The binder covers a surface formed by one helix, neighbouring strands and adjoining loops of its target, a putative Se/S carrier protein-like domain-containing protein from Bacillota. The design is a 91-residue minibinder that meets this surface mainly through its first two helices.

Target sequence: MLYYIFFKDTKNGQELYQLMKQNGIKCTIAPTPKTEDHCCGISILFYNIEDKALIEKLILENGIEILKFYEKEKDINPNRMRFC

Starting binder sequence: SSSSISLSDIIHLFKMFEMLVNDPDRTPEDEETADYLYERLTKFIYEKKEELEENEEEEGDDEDEIKILEKLLEELDKLFEMFLEEKKKKQ

All structures and outcomes come from comparing computed models of the complex, and none is measured. Each mutant is built on and judged against the incumbent, the best design so far. Residues belong to the binder unless marked as the target's.

## Mutant 1: H12W

H12, on helix 1, hydrogen-bonds to target T10 and lies against target T10, K11 and Q14. Under H12W, the interface is predicted to become weaker. Tryptophan keeps all three neighbours but lacks the hydrogen bond, and its bulkier ring apparently offers too little in return. The starting design remains the incumbent.

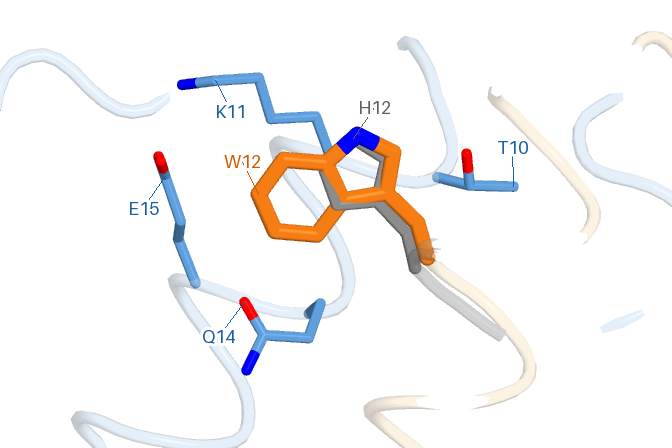
H12W is shown with the old side chain in gray, the new one in orange, and target T10, K11, Q14 and E15 in blue. These views use one predicted model apiece and draw its polar contacts as dashes; a bond that most other predictions lack is treated as absent in the text.

## Mutant 2: K15Q

K15, on helix 1, rests against target Q14. Predicted affinity is flat for K15Q, which is not kept. Glutamine only grazes target Q14, suggesting that neither the lysine's charge nor its closer contact contributes much.

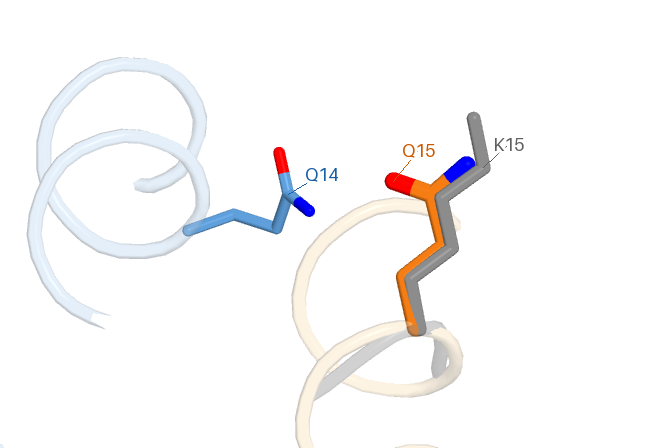
K15Q is shown beside target Q14.

## Mutant 3: M16H

M16, on helix 1, reaches Q14 and Y17 on the target's helix and I29 on a target strand. With M16H, modelled binding deteriorates sharply against the incumbent. The mutant cannot be placed reliably on the target, so its contacts are unknown. A rigid, polar ring is probably a poor substitute for a flexible, nonpolar chain here, and methionine stays.

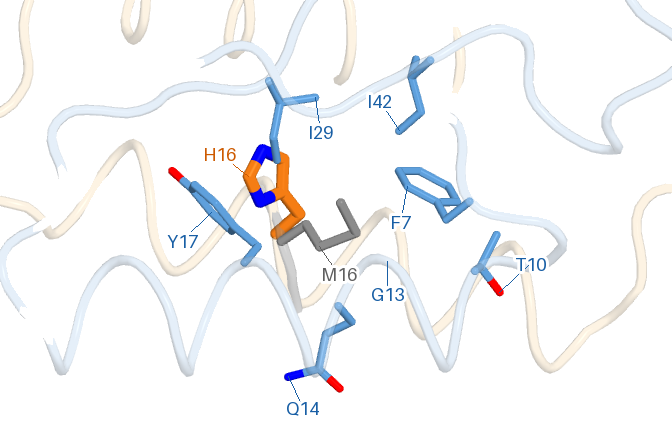
M16H is laid onto the incumbent's pose, among target F7, T10, G13, Q14, Y17, I29 and I42.

## Mutant 4: R40K + E50R

On helix 2, R40 hydrogen-bonds to the backbone of target C40, while E50 makes no lasting contact. The binder is modified through R40K + E50R, and its predicted affinity holds steady. K40 only brushes target C40 and R50 stays off the interface, so the hydrogen bond seems dispensable. Neither replacement is kept.

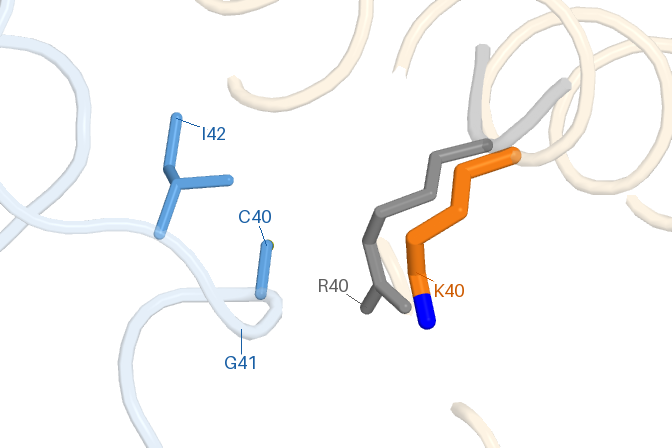
R40K is shown with target C40, G41 and I42.

## Mutant 5: T33V

T33, on helix 2, sits against target I29 and hydrogen-bonds to its backbone. When T33V is introduced, the modelled complex is about as tight as before. Valine keeps the nonpolar contact without the bond, which suggests that the hydroxyl brings little net benefit. The incumbent is unchanged.

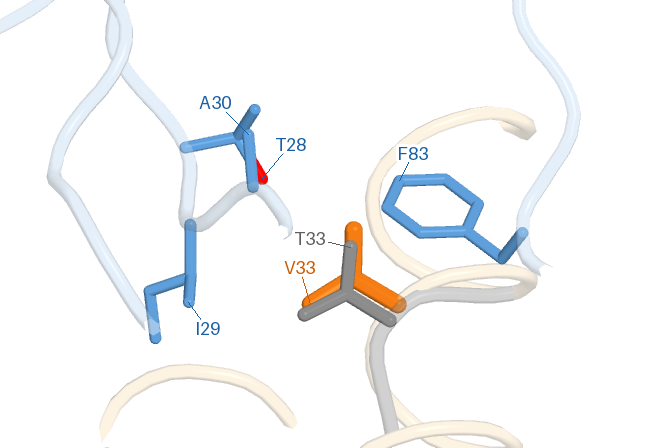
T33V is shown with target T28, I29, A30 and F83.

## Mutant 6: H12Q

H12 contacts target T10, K11 and Q14, with a hydrogen bond to the first. Under H12Q, the interface is expected to weaken. Glutamine stays against target T10 and K11 but loses both the bond and the contact with target Q14. A ring of suitable size may cover this patch better than a flexible amide, and H12Q is dropped.

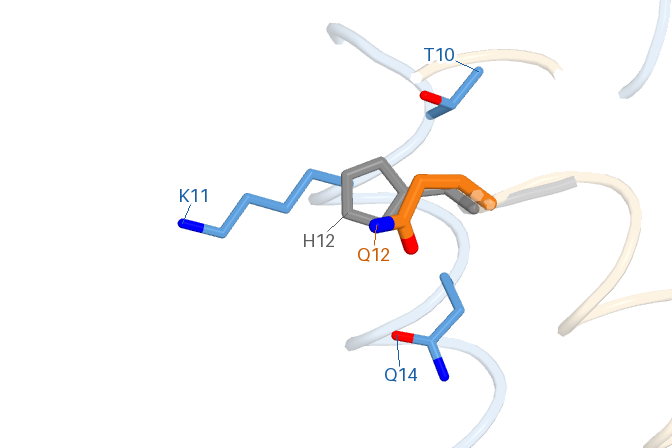
H12Q is shown with target T10, K11 and Q14.

## Mutant 7: E29Q + R40V

On helix 2, E29 grazes target Y47 and R40 bonds to the backbone of target C40. Computed affinity is level for E29Q + R40V, and the pair is set aside. Q29 lightly touches target P31, V40 leaves the interface, and Y36 shifts from target P31 to target F83. The arginine again appears unnecessary.

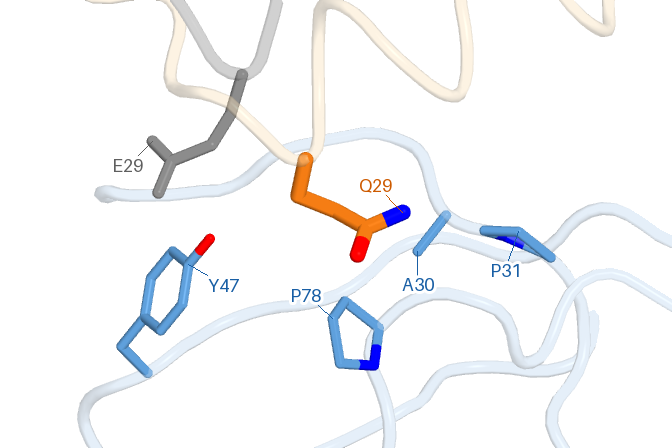
E29Q is shown with target A30, P31, Y47 and P78.

## Mutant 8: Y36F + E39P

On helix 2, Y36 lies against target P31 and I42, while E39 has no stable partner on the target. With Y36F + E39P, predicted binding improves, and this mutant becomes the incumbent.

F36 contacts target P31, and P39 stays off the interface. M16 gains target I42 and L20 gains target I29, whereas L37 loses target I42. The hydrogen bonds from H12 to target T10 and from R40 to target C40 disappear. Removing a hydroxyl may suit this nonpolar patch, or proline may bend the helix and reseat the binder, but the two effects cannot be separated.

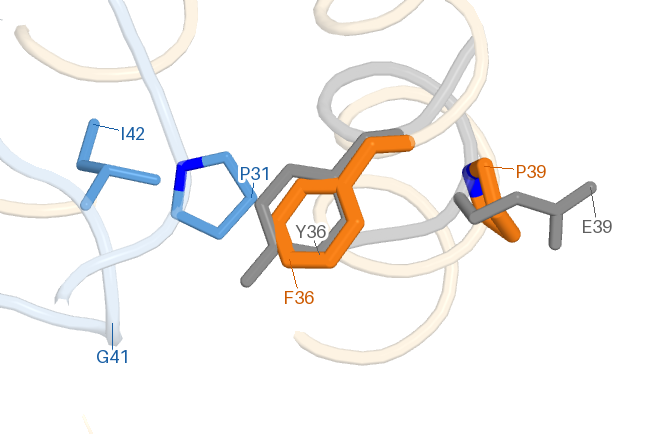
Y36F + E39P is shown with target P31, G41 and I42.

## Mutant 9: H12Y

In the new incumbent, H12 still touches target T10, K11 and Q14, now without a hydrogen bond. The binder is altered through H12Y, and its predicted affinity rises, so the replacement is carried forward. Tyrosine has the same partners, leaving the gain unexplained by contacts alone. Its single ring may fit better than tryptophan or glutamine, although those replace a histidine that still has a bond to lose.

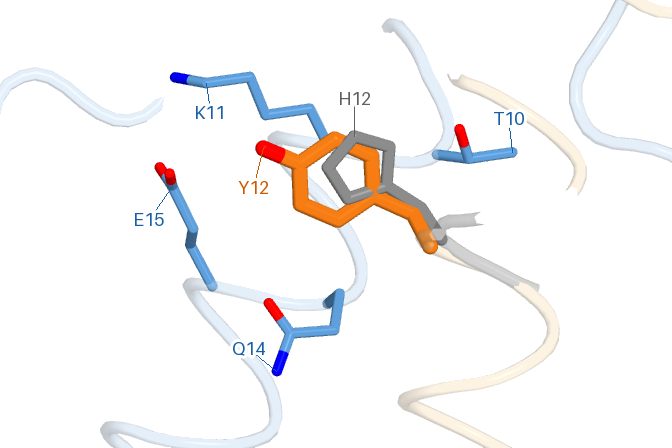
H12Y is shown with target T10, K11, Q14 and E15.

## Mutant 10: S8N + D9Y

Early in helix 1, S8 grazes target T10, while D9 sits against that residue and hydrogen-bonds to it. When S8N + D9Y is introduced, the modelled complex is far weaker, and the pair is discarded.

N8 remains peripheral. Y9 makes a backbone hydrogen bond to target T10 and contacts target T10 and C40, but L13 loses both of those partners and F44 loses target C40. The large ring may crowd out its neighbours, though S8N could share the responsibility.

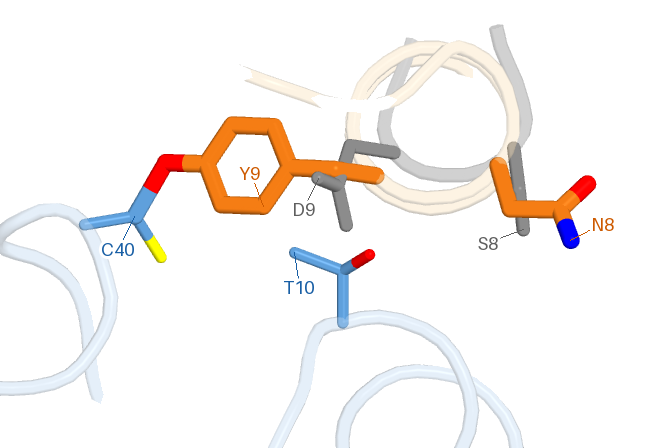
S8N + D9Y is shown with target T10 and C40.

## Mutant 11: E29D + T33A + K43M

On helix 2, E29 skims target T28 and Y47, T33 touches target I29 and bonds to its backbone, and K43 has no lasting contact. Under E29D + T33A + K43M, the interface is predicted to become stronger, and all three enter the incumbent.

D29 hydrogen-bonds to target Y47, A33 stays against target I29, and M43 remains unengaged. M16 exchanges target I29 and I42 for target G13, and M19 gains target K21. The shorter side chains at 29 and 33 may allow a closer fit, but no single replacement can be credited.

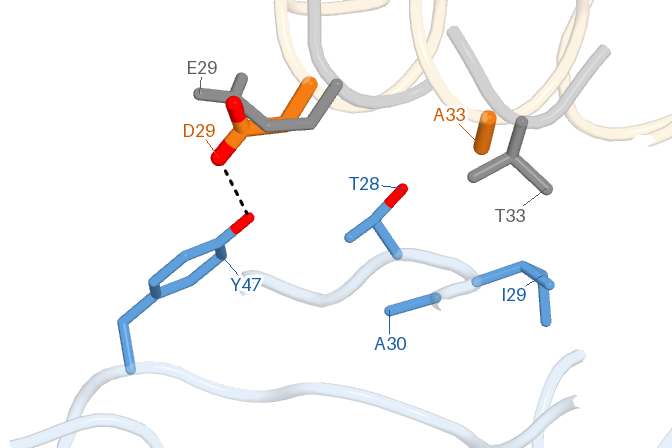
E29D + T33A is shown with target T28, I29, A30 and Y47.

## Mutant 12: M19F

M19, on helix 1, lies along target Y17, Q18 and K21. Predicted affinity is down for M19F, so methionine stays. Phenylalanine keeps these partners, D30 gains a salt bridge to target K21, and L37 reaches target I29. However, M16 loses target T10 and L20 loses target I29, suggesting that the rigid ring unsettles the rest of helix 1.

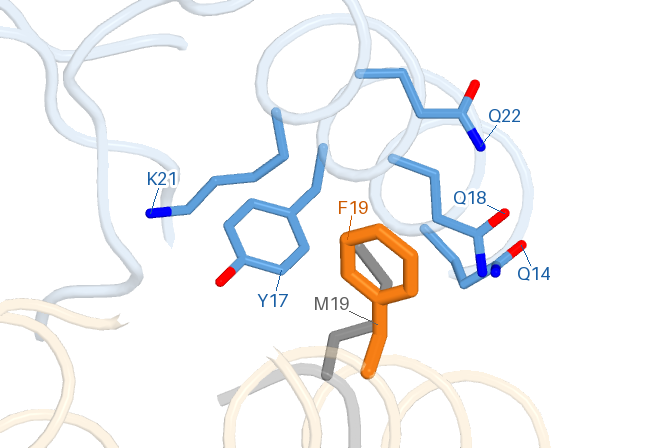
M19F is shown with target Q14, Y17, Q18, K21 and Q22.

## Mutant 13: L13V + E85A

L13, on helix 1, contacts target T10, C40 and I42, while E85, on helix 3, is outside the interface. With L13V + E85A, modelled binding holds steady, and the incumbent stands. V13 retains only target I42, and A85 makes no stable contact. M16 regains target I29 and I42, perhaps offsetting valine's shorter reach.

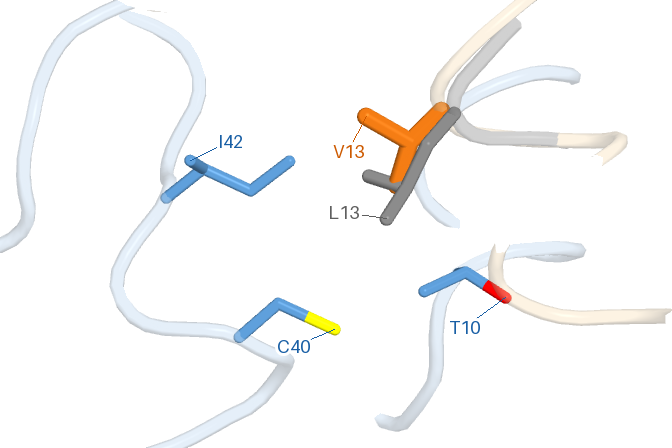
L13V is shown with target T10, C40 and I42.

## Mutant 14: D9E + K48R + E56P

D9 touches and hydrogen-bonds to target T10, while K48 on helix 2 and E56 in a loop are unengaged. The binder is changed through D9E + K48R + E56P, and its expected affinity stays level. Of the three, only E9 engages the target, through a backbone hydrogen bond to target T10. L13 loses target C40 and M19 loses target K21. The longer acid seems tolerated, but nothing is carried forward.

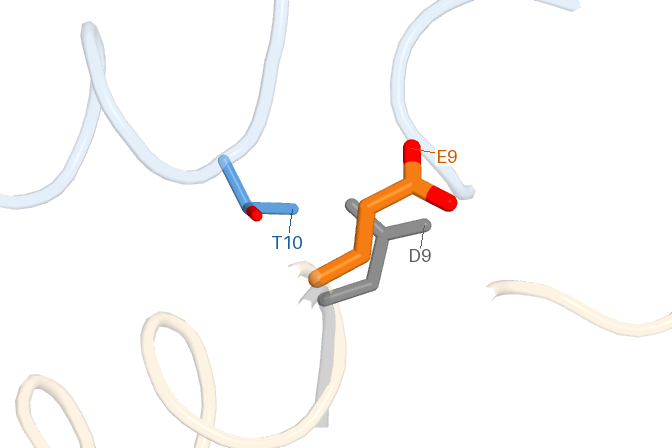
D9E is shown beside target T10.

## Mutant 15: K15N + L20M

On helix 1, K15 rests against target Q14 and L20 against target I29. When K15N + L20M is introduced, the predicted complex is weaker, and neither is kept.

Both contacts persist, and N15 adds a hydrogen bond to target Q14. M16 trades target T10 for target Y17 and I29, and M19 loses target K21. These mixed changes do not clearly explain the decline or identify which replacement causes it.

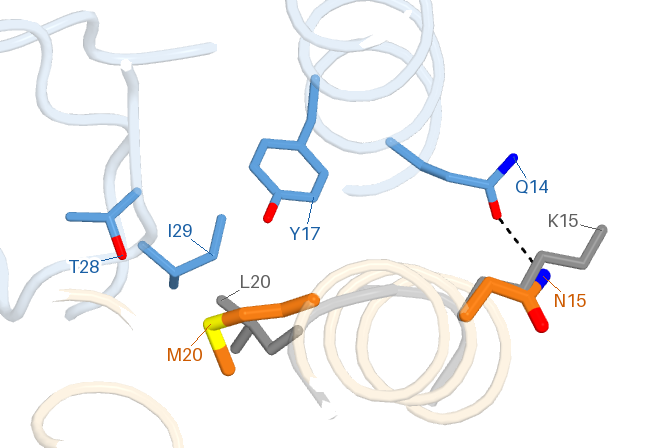
K15N + L20M is shown with target Q14, Y17, T28 and I29.

## Mutant 16: K48R

K48, on helix 2, has no persistent contact with the target. Under K48R alone, the interface is predicted to be neither stronger nor weaker. Arginine keeps the charge and is equally unengaged, which probably explains the result, although D30 gains a salt bridge to target K21. Lysine stays.

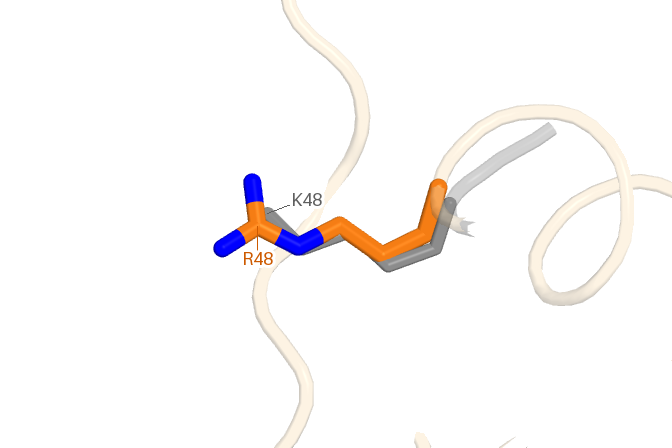
K48R is shown with no target residue near enough to draw.

## Mutant 17: D30E

D30, on helix 2, hydrogen-bonds to T28 on a target strand. Computed affinity drops for D30E, which is not retained. Glutamate still touches target T28 but exchanges that bond for one to target Y17 and a salt bridge with target K21. D29 gains a backbone hydrogen bond to target T28, and M19 loses target K21. The new polar links may not repay the cost of ordering a longer side chain and giving up the original bond.

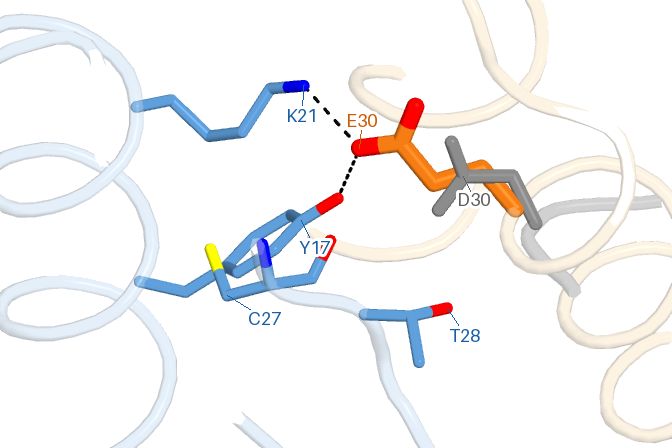
D30E is shown with target Y17, K21, C27 and T28.

## Mutant 18: L13V + R40K + K67I

L13 touches target T10, C40 and I42, while neither R40 nor K67, on helix 3, has a stable contact in the incumbent. With L13V + R40K + K67I, predicted binding is essentially unchanged, and the set is dropped.

V13 keeps target T10 and I42, K40 bonds to the backbone of target C40 and touches target I42, and I67 is unengaged. M16 and L37 gain target I29, while M16 loses target T10. Positions 13 and 40 again seem to tolerate conservative replacements.

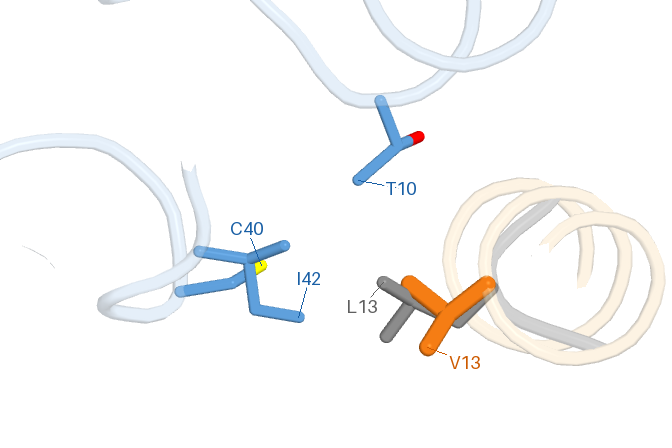
L13V is shown among target T10, C40 and I42.

## Mutant 19: D62P

D62, on helix 3, lies outside the interface. The binder is modified through D62P, and its modelled affinity holds steady. Proline makes no lasting contact either, so any local distortion presumably spares the binding face. The incumbent stands.

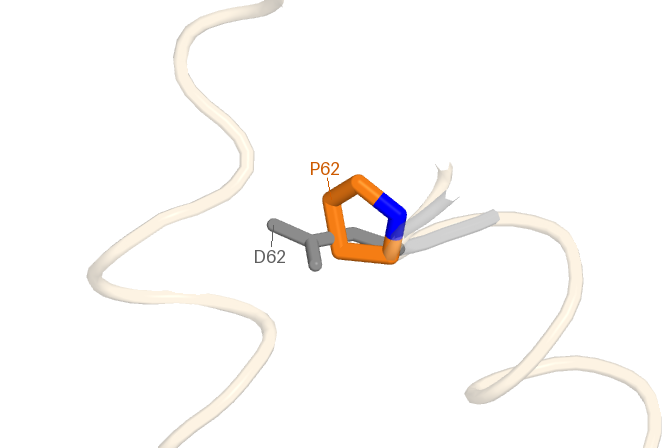
D62P is shown with no target residue close enough to appear.

## The final design and what the target favors

The best design is mutant 11, which carries H12Y + E29D + T33A + Y36F + E39P + K43M. Its interface is modelled with confidence, and its predicted binding is far better than that of the starting design.

Final binder sequence: SSSSISLSDIIYLFKMFEMLVNDPDRTPDDEEAADFLYPRLTMFIYEKKEELEENEEEEGDDEDEIKILEKLLEELDKLFEMFLEEKKKKQ

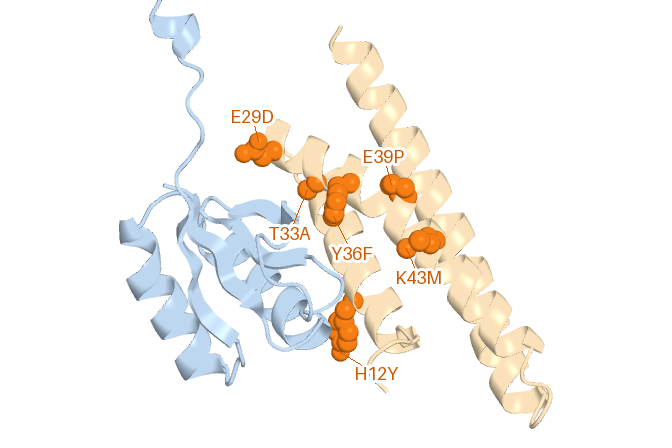
The final complex is shown with the target in pale blue, the binder in pale orange, and side chains that differ from the start as orange spheres.

Along helix 1, the predictions favor tyrosine at 12 against target T10, K11 and Q14, and flexible methionines at 16 and 19 along the target's helix. An acid at 9 suits target T10, leucine or valine at 13 covers target I42, and L20 meets target I29. I5 against target C40 and the salt bridge from D23 to target K21 flank this face, though neither is tested.

On helix 2, the favored pattern is aspartate at 29 and 30, bonding to target Y47 and T28 respectively, alanine at 33 against target I29, and nonpolar F36 and L37 over the patch formed by target P31 and I42. The gains involving 29, 33 and 36 come only in combinations that include M43 or P39, and L37 is untested. Position 40 accepts varied side chains.

The predictions argue against histidine at 16, phenylalanine at 19, glutamate at 30, tryptophan or glutamine at 12, and the pairs S8N + D9Y and K15N + L20M. Overall, they appear to reward side chains of fitting size and flexibility more reliably than added hydrogen bonds or salt bridges.